Side-chain swaps in a nanobody against a Paenibacillus antirepressor protein

The starting design was a 118-residue nanobody set against helices, strands and loops of the target, an antirepressor C-terminal domain-containing protein from Paenibacillus. All structures and binding outcomes described here were predicted by computation rather than measured.

Target sequence: MIDIEQVRERKKLRLDILAELYQLWFGGESSSLVGTKRDIYQERNTERHLAFHYLFGMKFIHIKPKDGEGMDEILSISITAEGIEFLESNLDNE

Starting design: QVQLQESGGGLVQAGGSLRLSCAASGTIVSKNLMGWYRQAPGKEREFVATIDRLGGLNYADSVKGRFTISRDNAKNTVYLQMNSLKPEDTAVYYCAVLLNDPPAKRYWGQGTQVTVSS

In silico complex, binder last:
Amino acid sequence: MIDIEQVRERKKLRLDILAELYQLWFGGESSSLVGTKRDIYQERNTERHLAFHYLFGMKFIHIKPKDGEGMDEILSISITAEGIEFLESNLDNE
Amino acid sequence: QVQLQESGGGLVQAGGSLRLSCAASGTIVSKNLMGWYRQAPGKEREFVATIDRLGGLNYADSVKGRFTISRDNAKNTVYLQMNSLKPEDTAVYYCAVLLNDPPAKRYWGQGTQVTVSS
């Protein structure tokens, strides 16, 4: 049985992440979020990790390696045109 | 110029607590990936904890449940609360920032010594 409230919470988290990346792309000092592989791909199966995995799989975010190795590899994460369109469409469904 | 200044290290008995502070200048802690790393004698520097721009927290398995990373944006300071300290936690602790802007440059503090006696 699918828990509808959990589905809503997961959707909200995905949109919140996209909103932060949107603000970086359009209004911040940098067009991307810089982090490490550990911060994005940690194996703890957290809701945040699952949200990033989803966004990457849907091509809503682009992840570009910058430097380093292993779990300390530095990644640059940005919203894509597909992510922008998805976010803006969901804001219209208020 | 980015500068990170650690404080709060020292000698403590096993089971005790310490709080490390990292005051940053030349950058804003809430805009970057902030972290704590440690290096014991004869070992490579290892990850302890990070707090990212989105507020995401990450901990090494060896410190989960005992250590807490936090930040105070008004003071531009990052903390590492260390509880239930063990002799294995003995190391030099380094604050680090990974700059979000300009691209992807990491800076380190000078380090602060933590010694846990049995």

Numbering is sequential along each chain, and residues belong to the binder unless assigned to the target. CDR3 lay along the target strand around V34, CDR2 faced helical target residues including E20, D39 and R48, and CDR1 reached target E29 and D39. Each design was built on and compared with the reference, the best design so far.

The first design swapped L to F at position 98 in CDR3, where leucine packed against target V34, G35 and I74. Carrying this swap, the binder was predicted to attach less firmly. No reliable pose emerged, but the rigid ring may have fitted this hydrophobic patch poorly.

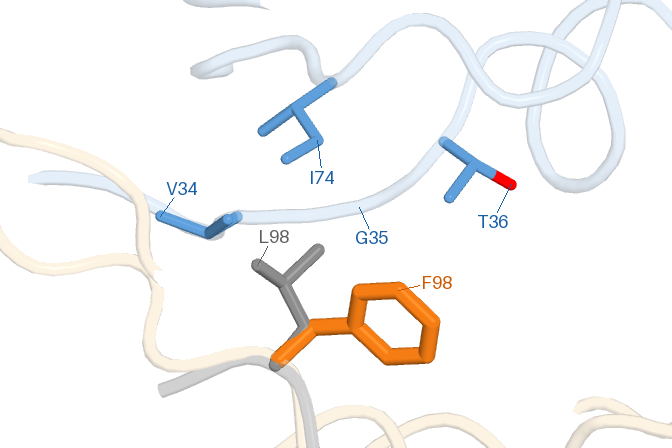
L to F at position 98, overlaid on the reference pose, with the old side chain gray, the new one orange and target V34, G35 and I74 blue. Each close-up shows one of several predicted models, with close polar atoms joined by dashes; the text counts only contacts that most of the models share.

The next swap was N to R at position 100, where asparagine hydrogen-bonded to the backbone of target S32 and V34. It brought a predicted decline in binding. The placement was uncertain, and arginine was perhaps too long to reproduce those bonds.

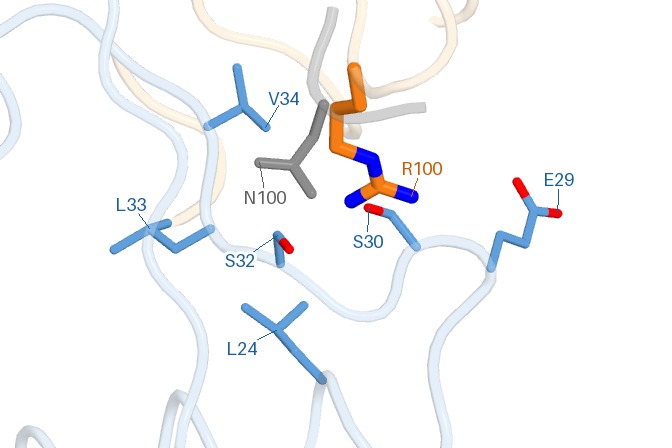
N to R at position 100, with target S32, L33 and V34.

Another design combined D to G at position 52, Y to H at position 59 and N to D at position 100. D52 had formed a salt bridge with target R48, Y59 lacked a steady partner, and N100 held the target backbone. The set was predicted to be unfavorable for binding and gave no dependable pose. Aspartate's side chain cannot donate hydrogen bonds as asparagine's does, which may have contributed.

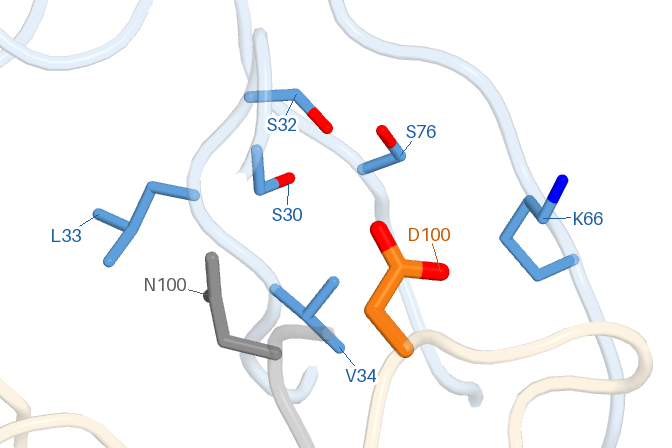
N to D at position 100, overlaid on the reference pose near target S32 and V34.

L to Y at position 57 was tried with L to K at position 98 and N to V at position 100. L57 had grazed target Q42, while the other two sat against target V34. With these swaps, the binder was expected to hold less firmly. Its pose was unresolved, though a charge on the hydrophobic patch and the missing amide were plausible costs.

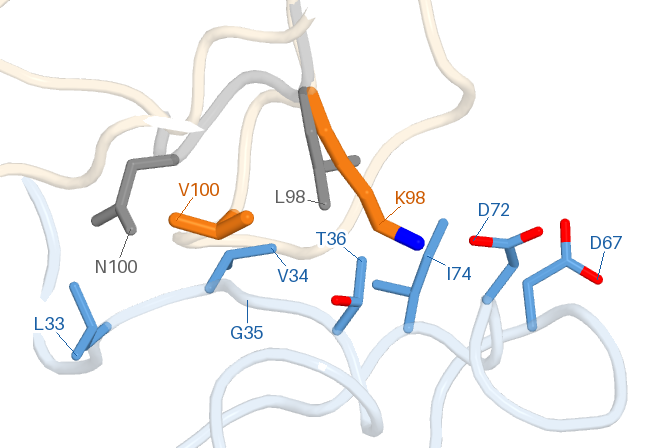
The swaps to K98 and V100, overlaid on the reference pose near target V34 and I74.

A CDR2 design swapped L to F at position 54, L to E at position 57 and N to Q at position 58. L54 had rested on target E20 and L33, L57 brushed target Q42, and N58 hydrogen-bonded to the backbone of target R38. The result was an improvement in predicted binding, and this became the reference. Q58 packed against target D39 and Q42, F54 made only light contact, and E57 had no steady partner. Y37 gained a hydrogen bond to target D72 and D61 a salt bridge to target R44, perhaps offsetting the lost bridge between D52 and target R48.

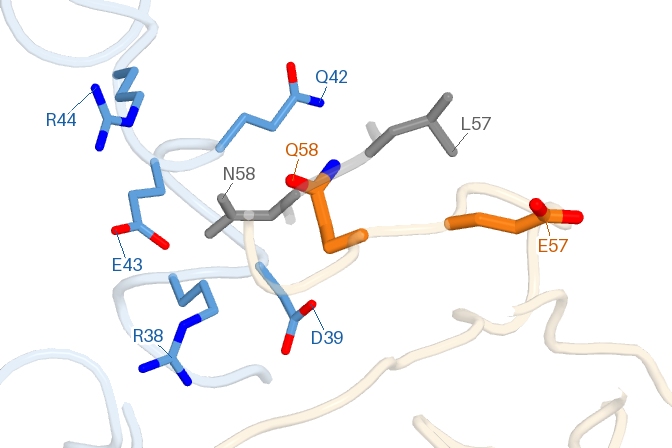
The swaps to E57 and Q58, with target R38, D39 and Q42.

Next came K to T at position 31, A to S at position 104 and R to Y at position 106. K31 had paired with target E29, A104 lay against target V34 and K66, and R106 bonded to the backbone of target D72. The combination was computed to be strongly unfavorable for binding. No pose could be trusted, but removing positive charges near acidic target residues may have mattered.

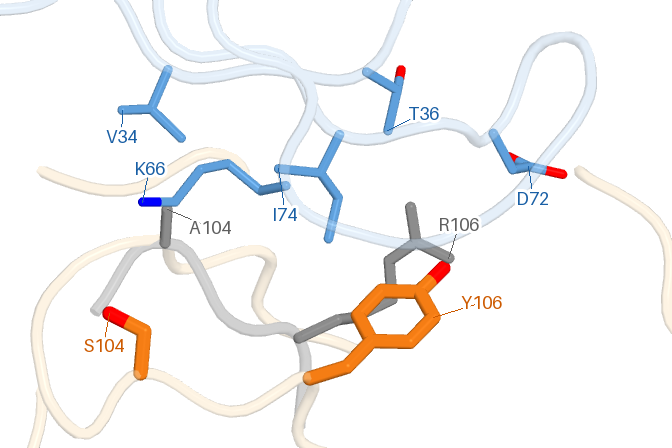
The swaps to S104 and Y106, overlaid on the reference pose near target V34, K66 and D72.

D to T at position 101 replaced an aspartate that formed a salt bridge with target K66 and a hydrogen bond with target S76. Carrying threonine, the binder was predicted to attach far less firmly. It found no settled placement, suggesting that this particular reference depended on those polar contacts.

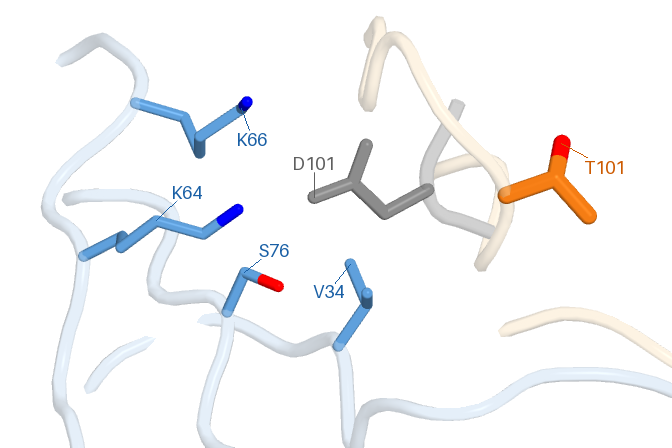
D to T at position 101, overlaid on the reference pose near target K66 and S76.

The following design joined T to H at position 50, L to F at position 98 and D to Q at position 101. The old residues had contacted target D39, the hydrophobic patch and target K66, respectively. Introducing the swaps gave a steep decline in predicted binding, with no reliable pose. F98 had already fared poorly alone, but its share here could not be separated.

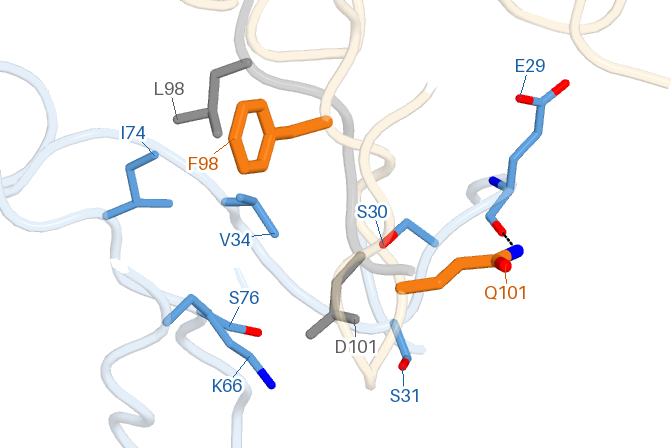
The swaps to F98 and Q101, with target V34, K66 and I74.

E to I at position 57 changed a residue with no steady target contact. The swap was predicted to be roughly neutral for binding, and E57 stayed. Isoleucine also found no partner, which probably explained the tolerance of such different chemistry.

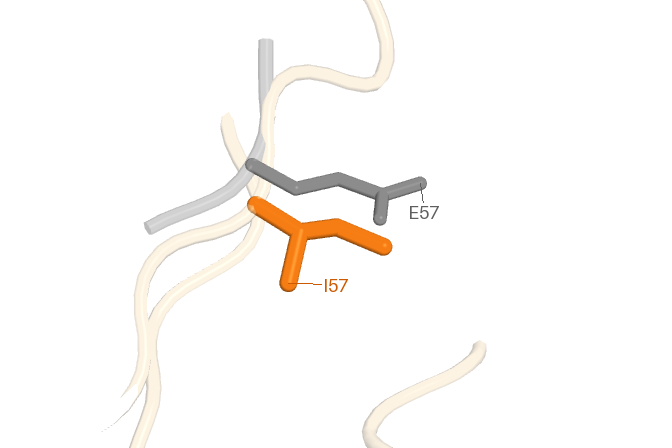
E to I at position 57, with no target residue near enough to draw.

F to M at position 54 was combined with D to T at position 101 and P to D at position 103. F54 had skimmed target E20 and L24, D101 paired with target K66, and P103 grazed that same lysine. So modified, the binder was predicted to attach far more firmly, and it became the reference. The pose shifted, with M54 packing against target E20 and F52, R53 forming a salt bridge with target E20, and D52 regaining target R48. T101 touched the target lightly and D103 had no steady contact. Flexible methionine may have helped seat CDR2 in a pose that no longer needed D101, although its effect was not isolated.

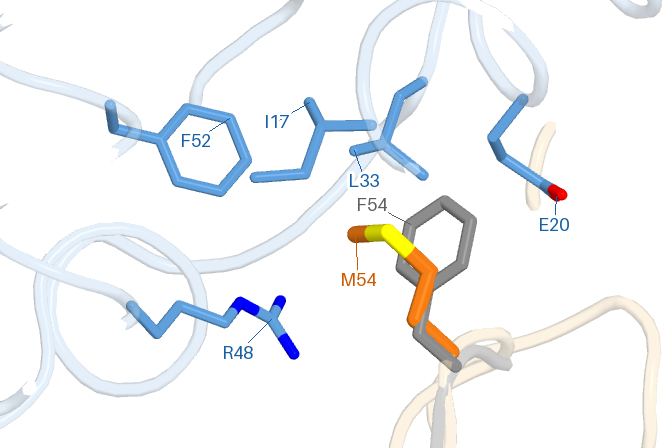
F to M at position 54 near target I17, E20 and F52, with the old binder overlaid on the new pose.

A CDR3 design swapped L to W at position 98, N to F at position 100 and A to L at position 104. All three old residues had touched target V34, the alanine only lightly. What followed was a large drop in predicted binding. The pose was uncertain, and the larger side chains may have crowded the target strand while giving up backbone hydrogen bonds.

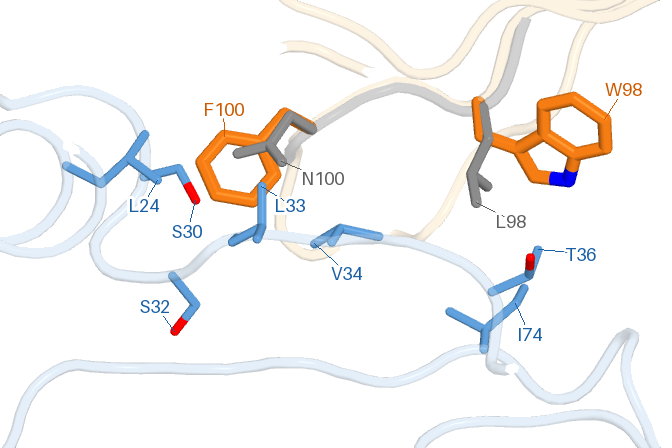
The swaps to W98 and F100, overlaid on the reference pose near target L33, V34 and I74.

L to H at position 33 in CDR1 replaced a leucine lying against target D39. The swap was predicted to be favorable for binding and was carried forward. H33 hydrogen-bonded to target D39 and packed against target G35, while T50 lost its own bond to that aspartate and the Y59 backbone gained one to target Q42. A polar ring probably suited the carboxylate better than a hydrocarbon did.

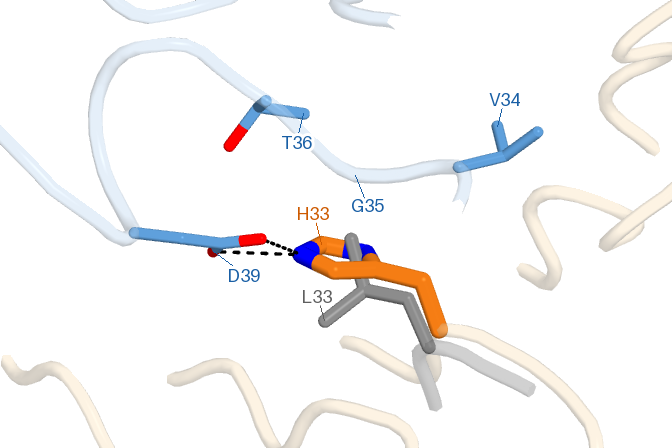
L to H at position 33, with target G35 and D39.

The next design carried D to N at position 52, T to Q at position 101 and P to A at position 102. D52 had bridged to target R48 while close to the like-charged target D39, T101 brushed target S30 and V34, and the P102 backbone bonded to target K66. This binder was expected to attach far less firmly. No dependable pose was found, leaving the lost charge pair and a looser CDR3 as possible causes.

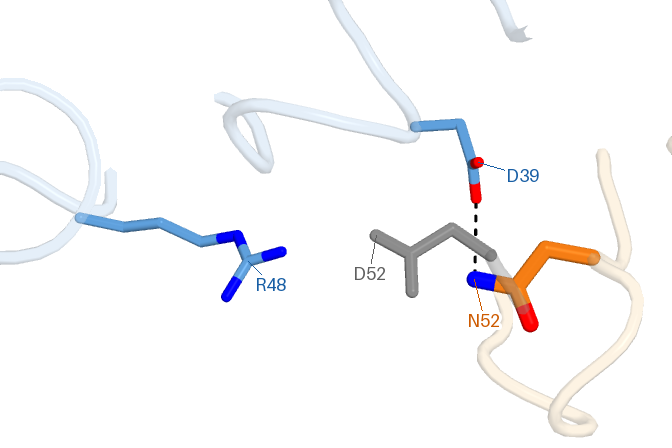
D to N at position 52, with target D39 and R48.

Q to N at position 58 restored the starting residue where glutamine packed against target R38 and D39. Introducing it lowered predicted binding. N58 recovered its bond to the backbone of target R38, but H33, Y59 and K64 lost contacts with target G35, Q42 and E43, respectively. The longer amide apparently suited the surrounding interface better.

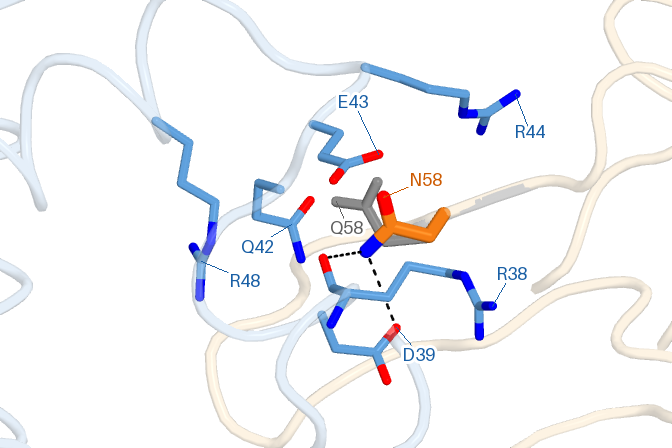
Q to N at position 58, with target R38, D39 and Q42.

D to M at position 52, L to M at position 98 and N to D at position 100 altered the partners of target R48, the hydrophobic patch and the target backbone. Together they were predicted to be highly unfavorable for binding. No clear pose remained, perhaps because CDR2 and CDR3 were disturbed at once.

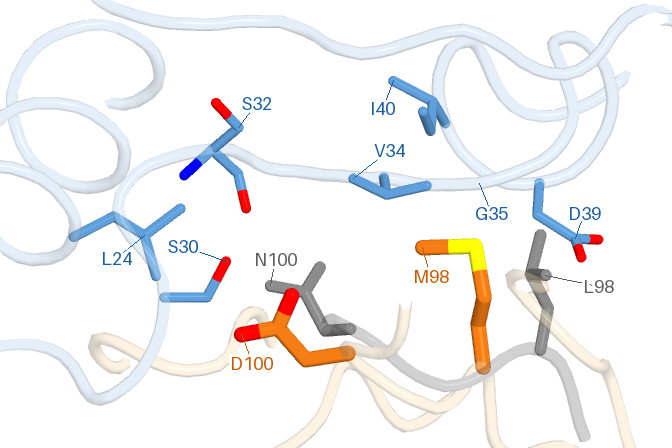
The swaps to M98 and D100, with target S32, V34 and G35.

Another design swapped G to Q at position 56, Q to V at position 58 and Y to S at position 59. G56 had grazed target R48, Q58 rested on target R38 and D39, and the Y59 backbone bonded to target Q42. Carrying these swaps, the binder was predicted to hold much less firmly. Q56 skimmed target D39 and Q42, V58 kept only target R38, and S59 had no steady contact. D52 and R53 both lost their salt bridges, suggesting that CDR2 had been unseated.

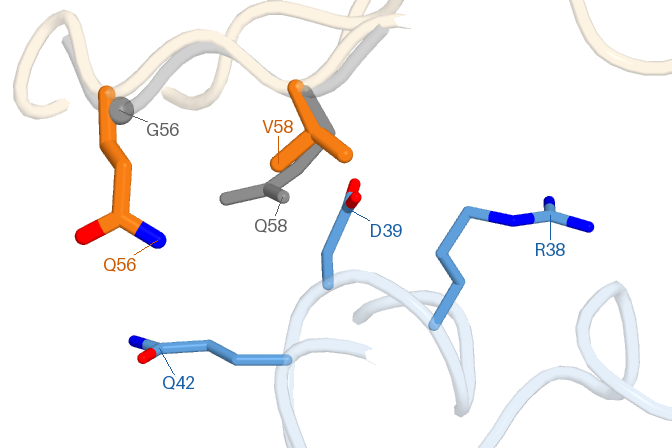
The swaps to Q56 and V58 near target R38, D39 and Q42, with the old binder overlaid on the new pose.

The best design overall was the one that introduced H33, and it also differed from the start by M54, E57, Q58, T101 and D103. It was predicted to bind far better than the starting design, through a confidently modelled interface.

Final design: QVQLQESGGGLVQAGGSLRLSCAASGTIVSKNHMGWYRQAPGKEREFVATIDRMGGEQYADSVKGRFTISRDNAKNTVYLQMNSLKPEDTAVYYCAVLLNTPDAKRYWGQGTQVTVSS

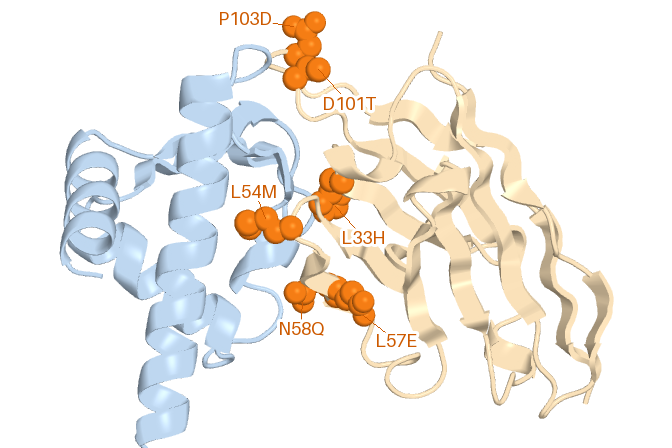
The final complex, with the target pale blue, the binder pale orange and the changed side chains as orange spheres.

Against this target, the predictions favored a medium aliphatic residue, L98, on target V34, G35 and I74, and a short amide, N100, on the target backbone. Along the helices they favored a hydrogen-bonding H33 at target D39, the longer amide Q58 beside target R38, and, on evidence from combined swaps, a flexible hydrophobic M54. Complementary charges accompanied these, with D52 facing target R48 and R53 facing target E20. Position 57 tolerated either glutamate or isoleucine, whereas the need for an acid at position 101 depended on the accompanying swaps. The predictions argued against bulky or charged replacements at positions 98 and 100, shorter side chains at position 58 and, less certainly, removing the charge at position 52.